# Nanobody mutations against a YozE SAM-like protein

The target was a YozE SAM-like domain-containing protein from Cytophagales.

Target sequence: MNFSSVSEAFDWWLKNEYPNLPADLKKGKPVSAWRDYTHGGGVSEKRMKEILIEFGKFKIQTTITREP

Starting nanobody, numbered sequentially along the chain: QVQLVESGGGSVQAGGSLRLSCVASGDIDSNWVLGWFRQAPGKEREGVAALFPVFPYPYYADSVKGRFTVSLDNAKNTVYLQMNSLKPEDTALYYCAASRTLNIFRNYRSPSVYWGQGTQVTVSA

Predicted complex (target, then binder):
Amino acid sequence: MNFSSVSEAFDWWLKNEYPNLPADLKKGKPVSAWRDYTHGGGVSEKRMKEILIEFGKFKIQTTITREP
Amino acid sequence: QVQLVESGGGSVQAGGSLRLSCVASGDIDSNWVLGWFRQAPGKEREGVAALFPVFPYPYYADSVKGRFTVSLDNAKNTVYLQMNSLKPEDTALYYCAASRTLNIFRNYRSPSVYWGQGTQVTVSA
């Protein structure tokens, strides 16, 4: 499963996988990121990556392409 | 394509109540955020209330908490905003909004957010 951006993956993870986390893992980083993302000050790309890697089992790769 | 049609606006005296409705149609499902924004003349559009998929509690702006209730009738694809104890400060054009992404309150200017035409609410002192 591939995503075109970190933000797209993070939104997907919150909808599809975050609800399945054990309650004790939801406390702290995941729940504060949920609040910040949905109705808080937002979540930085760095913080999204950290959460996706630690809690979401994501492998994040960057590709940079220059147009001809 | 998603279409949103609001209704239920009008004029009331302070302390009164109104119920807004928004019928959603098109390519939309239960994984979308549905919510209400409002815009008073000369002010920025602001979030009022929202229903998020996978989260059991609706969101409310502090200014309306305890007075407004958002709800959804899945069978009718209709989201409601029950507005009680209305104040003159609640006077605004009220918009129904829908988004595939959870960050609707920060991302509302995006063309991926769908809007209704708005319904006017006027609260006189």
């Amino acid at each position: 499963m591939n995503f075109s951006s970190v933000s797209e993956a993070f939104d997907w993870w919150l909808k599809n996988e975050y609800p399945n986390l054990p309650a004790d893992l939801k406390k702290g980083k995941p729940v504060s990121a949920w609040r910040d993302y949905t109705h808080g000050g937002g979540v930085s790309e760095k913080r999204m990556k950290e959460i996706l890697i630690e809690f979401g089992k994501f492998k994040i790769q960057t590709t940079i392409t220059r147009e001809p | 394509q998603v279409q949103l049609v609001e209704s239920g606006g009008g004029s009331v005296q302070a302390g009164g109540s109104l119920r807004l409705s928004c019928v959603a149609s098109g390519d939309i499902d239960s994984n979308w955020v549905l919510g209400w924004f409002r815009q008073a003349p000369g002010k920025e559009r602001e979030g009022v209330a929202a229903l998020f998929p996978v989260f059991p509690y609706p969101y409310y702006a502090d200014s309306v908490k305890g007075r407004f209730t958002v709800s959804l009738d899945n069978a009718k694809n209709t989201v409601y905003l029950q507005m009680n104890s209305l104040k003159p400060e609640d006077t605004a054009l009220y918009y129904c909004a829908a988004s595939r992404t959870l960050n609707i309150f920060r991302n509302y200017r995006s063309p991926s957010v769908y809007w209704g035409q708005g319904t006017q609410v006027t609260v006189s002192a």

All structures and binding outcomes here were computed predictions, and none came from an assay.

## CDR2 and CDR3 around target W34, D11 and Y37

The first design changed the binder's F to W at position 52, F to N at 55, T to R at 101 and N to D at 103. Taken together, these mutations appeared to favor binding, and the design became the baseline.

In CDR2, W52 extended the old contact with target T38 to W34 and H39, while N55 stayed against W34. In CDR3, T101 had simply rested on target D11, whereas R101 formed a salt bridge with it and hydrogen-bonded to S7 and Y37. D103 also hydrogen-bonded to Y37, though its negative charge sat near D11. No single mutation could take the credit.

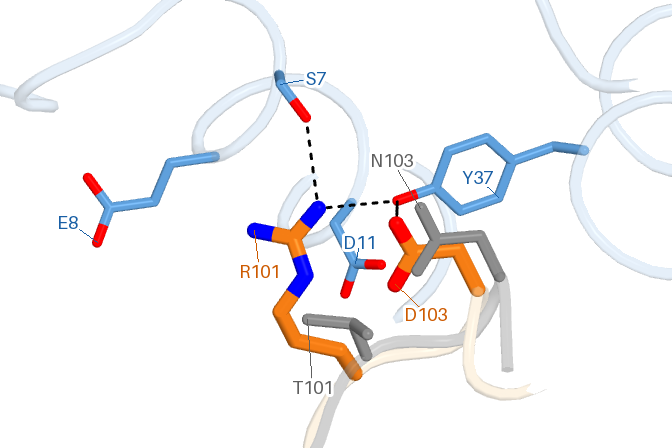
T to R at 101 and N to D at 103 near target S7, E8, D11 and Y37, with old side chains gray, new ones orange and target residues blue. In every panel, a dashed line is a polar contact in that particular model; the text counts only contacts that most of the models share.

In the model, F to L at position 105 appeared to leave the binder better at binding the target, so it was carried forward. Both side chains only grazed target T38 from CDR3, and the contacts did not explain the gain.

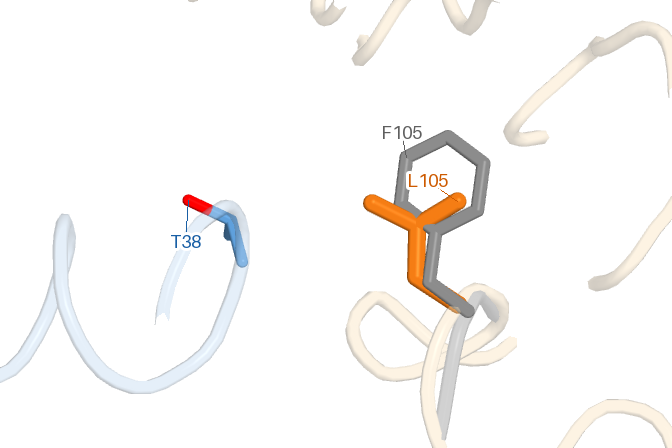
F to L at 105 beside target T38.

Bearing N to R at position 31, L to F at 102, D to P at 103 and R to K at 106, the binder was predicted to bind far less strongly. No reliable placement on the target emerged. In the baseline, N31 in CDR1 had made a backbone hydrogen bond to target K15, L102 had nestled among D11, L14, K15 and Y37, and D103 and R106 had both engaged Y37. Any of the mutations could have disturbed that arrangement.

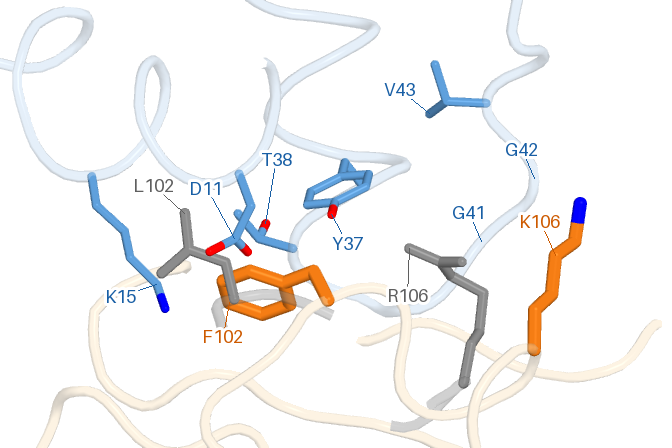
L to F at 102 and R to K at 106, with target D11, K15, Y37, T38 and G41 to V43.

The variant with R to H at position 101, modelled with the target, was seemingly a much weaker binder. Histidine still touched target D11 and found a hydrogen bond to E8, but the salt bridge and the bonds to S7 and Y37 disappeared. Binder D103 also lost its bond to Y37. I inferred that a shorter, mostly neutral side chain served this acidic patch poorly.

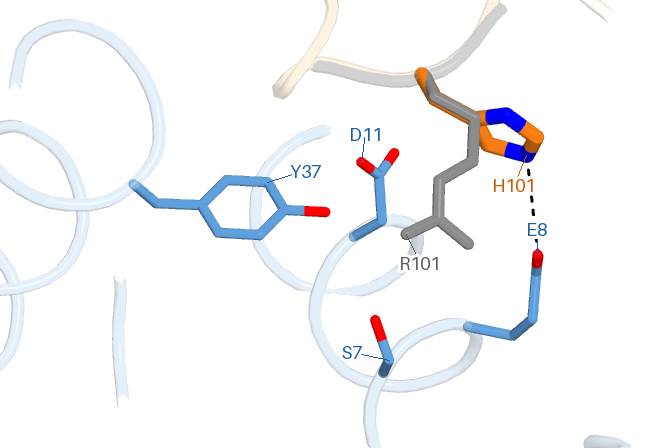
R to H at 101 near target S7, E8, D11 and Y37.

I'd call D to Y at position 103 a heavy loser for predicted binding. The model could not settle on a complex. Aspartate had sat against target Y37 and hydrogen-bonded to it, and a large aromatic ring may not have fitted there.

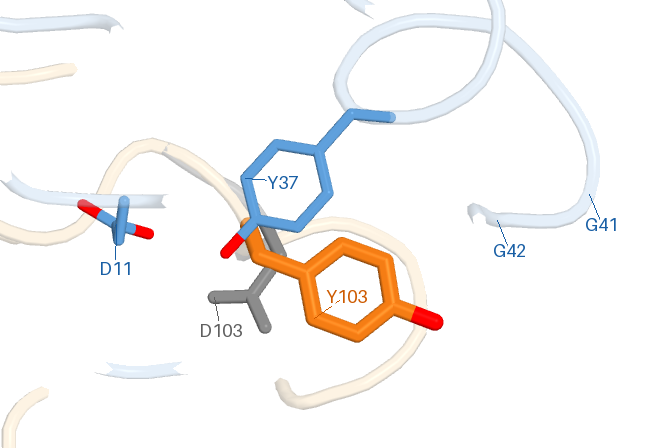
D to Y at 103, with target D11, Y37, G41 and G42.

Taken on its own, D to V at position 103 appeared to strongly disfavor binding. Valine still touched target Y37 and made a backbone hydrogen bond to D11, but it could not keep the side-chain bond to Y37, and binder L102 lost its packing against D11. Removing the like charge near D11 was not enough, which suggested that polarity or shape mattered at this position.

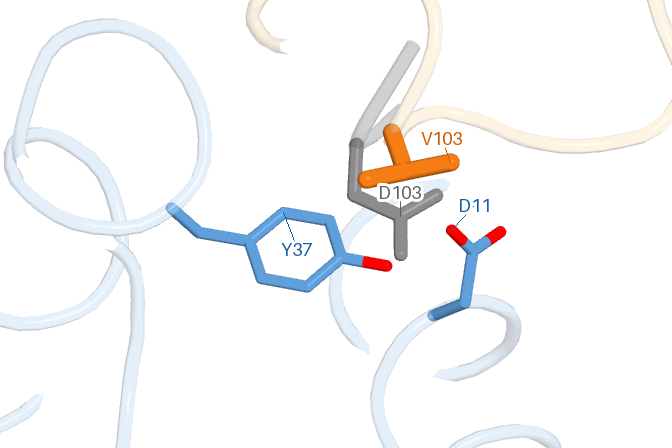
D to V at 103 near target D11 and Y37.

## The loops facing target H39 and W34

In the model, Y to V at position 57, Y to G at 59, R to K at 101 and R to G at 106 together appeared to leave the binder far worse at binding. The docking was too uncertain to read new contacts. Binder Y57 and Y59 had both engaged target H39, while the arginines had held the D11 patch and the stretch from Y37 to G42. Lysine kept the charge at 101, but this design could not show whether that was sufficient.

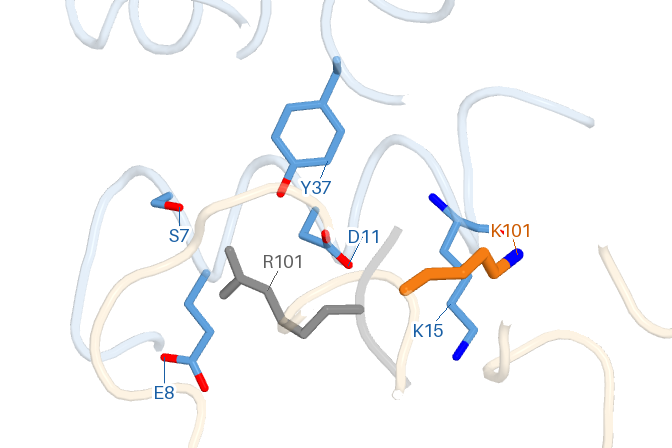
R to K at 101, laid onto the earlier design's pose, with target S7, E8, D11, K15 and Y37.

With W to K at position 52, the binder was expected to bind much less strongly. It had no trustworthy bound position. Tryptophan had lain against target T38 and H39, as the starting phenylalanine had against T38. A flexible, charged chain was probably a poor substitute for a flat aromatic face.

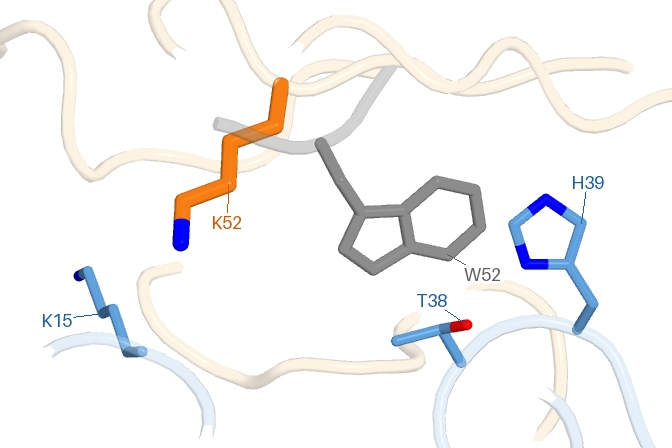
W to K at 52, laid onto the earlier design's pose, with target K15, T38 and H39.

The variant with Y to D at position 57 was seemingly a stronger binder in the modelled complex, and it became the baseline. This CDR2 residue kept its backbone hydrogen bond to target H39 and now also sat against that histidine. A backbone bond needs no particular side chain, and the smaller one may have allowed a closer approach.

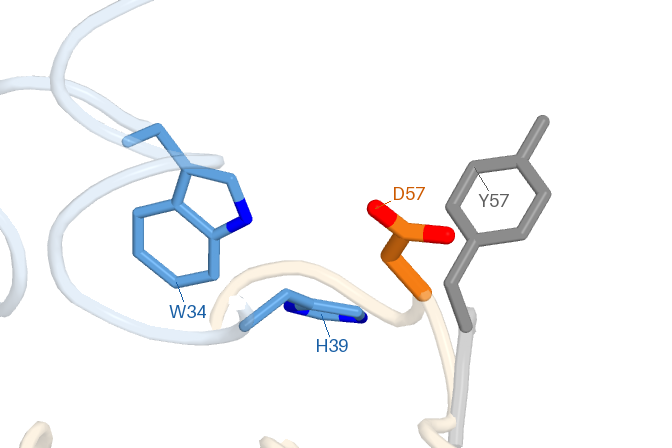
Y to D at 57 near target W34 and H39.

I'd call N to F at position 55, which restored the starting residue, a big loser for predicted binding. Phenylalanine kept the contact with target W34 and added Y18, but binder W52 and L102 both lost touch with W34. The ring may have gained its own contacts by displacing its neighbors.

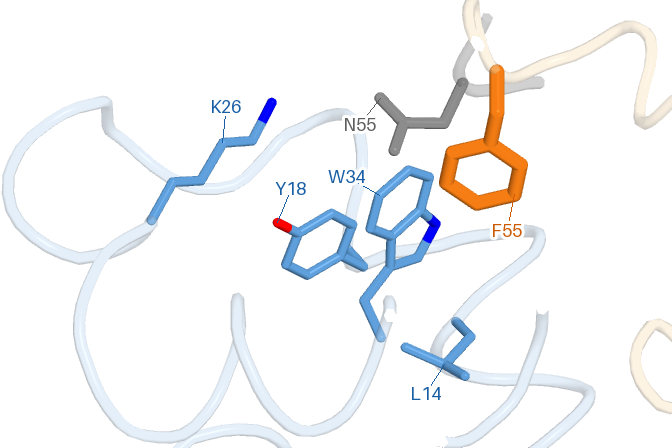
N to F at 55 among target L14, Y18, K26 and W34.

## CDR3 along target Y37 and the glycine loop

By itself, D to N at position 103 appeared to be binding-neutral, so the baseline kept aspartate. Asparagine removed the like charge near target D11 and hydrogen-bonded to Y37, while binder R101 lost its own bond to Y37. Since the two residues are similar in shape, I inferred that a small polar side chain mattered more than charge.

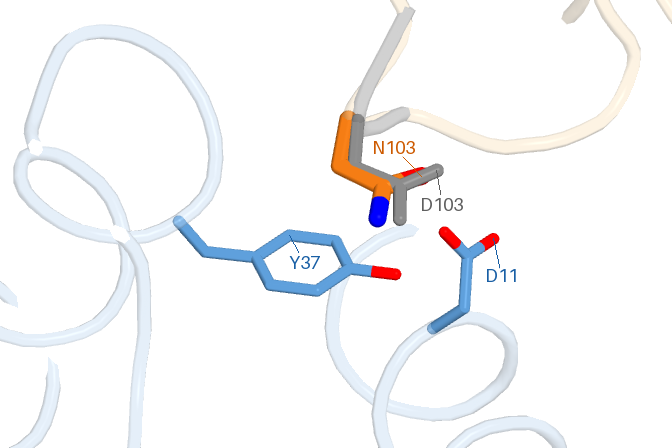
D to N at 103 near target D11 and Y37.

In the model, R to V at position 106 appeared to leave the binder worse at binding. Valine still lay against target G41 and G42 but lost the hydrogen bond to the Y37 backbone, and binder D57 lost its backbone bond to H39. Arginine's long reach and hydrogen-bond donors seemed useful beside this glycine-rich loop, where backbone is most of what a binder can grip.

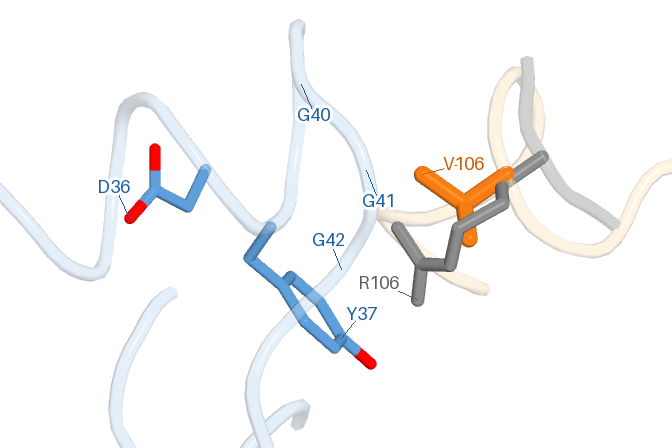
R to V at 106, with target D36, Y37 and G40 to G42.

Bearing D to V at position 103, now on the baseline containing D57, the binder was predicted to bind far less strongly. This time no dependable complex formed in the model. The result matched the earlier valine design and again suggested that a branched, nonpolar residue did not suit the spot beside target Y37.

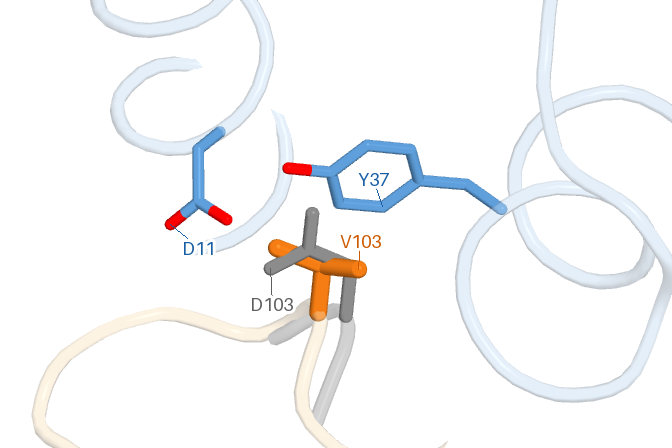
D to V at 103, with target D11 and Y37.

The modelled variant with L to V at position 102 was seemingly little different as a binder, and leucine stayed. Valine kept the backbone hydrogen bond to target D11 and the contacts with L14, K15 and Y37, trading packing against D11 and W34 for T38. Bonds elsewhere shifted both ways, with binder N55 reaching target K26 and binder R101 leaving S7. The site appeared to accept either aliphatic side chain.

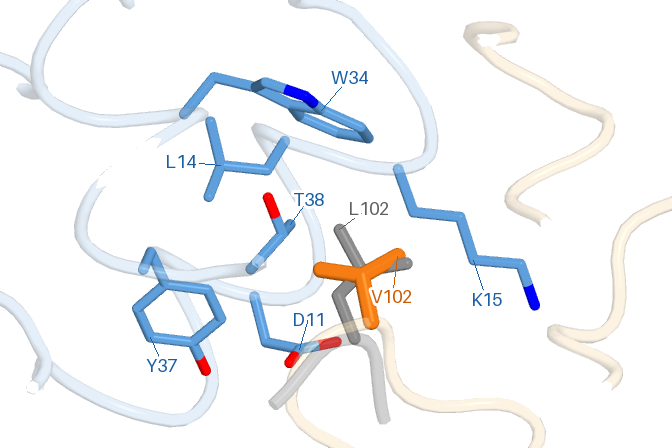
L to V at 102 among target D11, L14, K15, W34, Y37 and T38.

## Target H39, the Y18 patch and the neighboring helix

I'd call P to T at position 58 a winner for predicted binding, and it joined the baseline. Proline had only brushed target H39, whereas threonine made a backbone hydrogen bond to it as binder D57 gave one up. Binder N55 also gained contacts with target Y18 and P19 and a hydrogen bond to K26. Replacing proline frees a backbone NH and loosens the chain, which may have let CDR2 settle better.

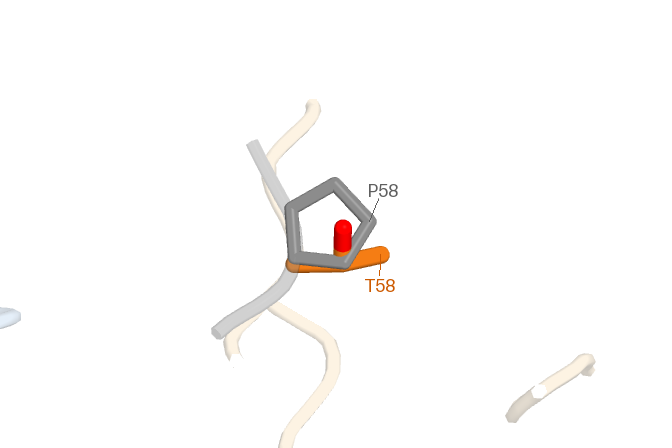
P to T at 58, with no target residue close enough to be drawn.

Taken alone on this baseline, N to F at position 55 appeared to strongly disfavor binding. The ring added target L14 and K15 to its contacts but gave up the hydrogen bond to K26. Binder V54 lost K15 and W34, and binder R100 lost its salt bridge to E8, although D57 gained one to target R35. As before, extra bulk at 55 seemed to come at the expense of other residues.

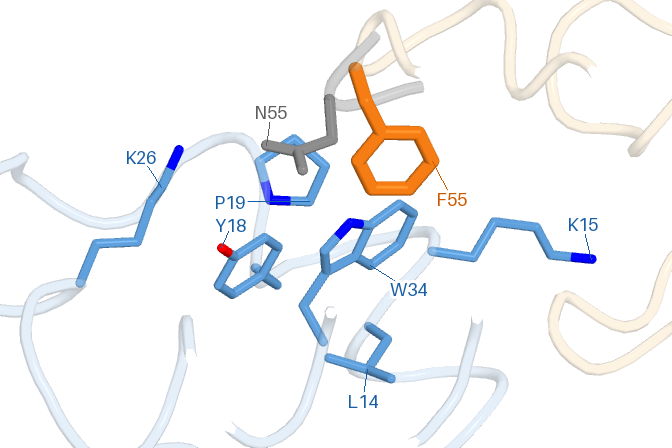
N to F at 55 among target L14, K15, Y18, P19, K26 and W34.

In the model, N to M at position 55, R to F at 100, L to Q at 102 and R to M at 106 together appeared to leave the binder much worse at binding. M55 lost the bond to target K26, F100 the salt bridge to E8, and M106 the bond to the Y37 backbone. Q102 no longer reached L14 or W34. Polar partners had become greasy and a greasy one polar, but the blame could not be divided.

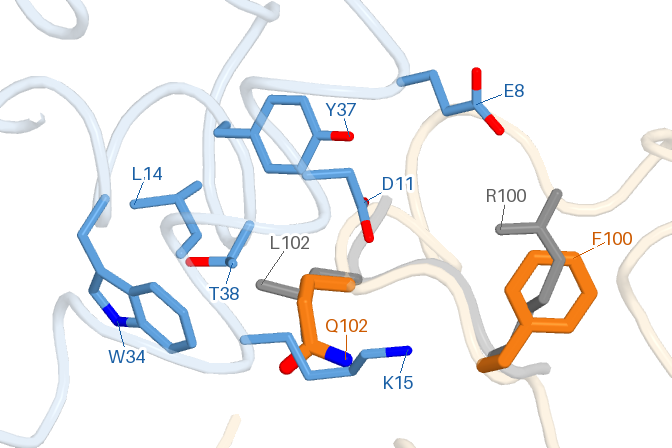
L to Q at 102 and R to F at 100, with target E8, D11, L14, K15, W34, Y37 and T38.

## What the target wants from a binder

The best design overall was the one that added T58, which also carried W52, N55, D57, R101, D103 and L105. It was predicted to bind far better than the starting nanobody, and its interface was modelled with confidence.

Final sequence: QVQLVESGGGSVQAGGSLRLSCVASGDIDSNWVLGWFRQAPGKEREGVAALWPVNPDTYYADSVKGRFTVSLDNAKNTVYLQMNSLKPEDTALYYCAASRRLDILRNYRSPSVYWGQGTQVTVSA

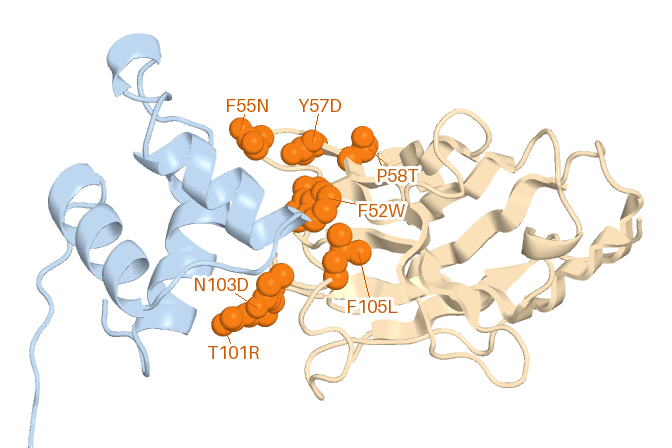
The final complex, with the target pale blue, the binder pale orange and side chains that differ from the start as orange spheres.

In the binder's CDR3, the predictions favored arginine at 101, facing target E8 and D11, with R100 also pairing with E8. They favored leucine or valine at 102 against L14, K15 and Y37, a small polar D or N at 103, and arginine at 106 to reach the Y37 backbone. Leucine beat phenylalanine at 105 for no clear reason.

In CDR2, they favored tryptophan at 52 across target W34, T38 and H39, and a compact, polar asparagine at 55 near K26. D57 beside W34 and T58 bonding through the backbone to H39 completed that surface, supported by V54 and Y59.

The predictions argued against lysine at 52, phenylalanine at 55, histidine at 101, tyrosine or valine at 103, and valine at 106, even where the new side chain made contacts of its own.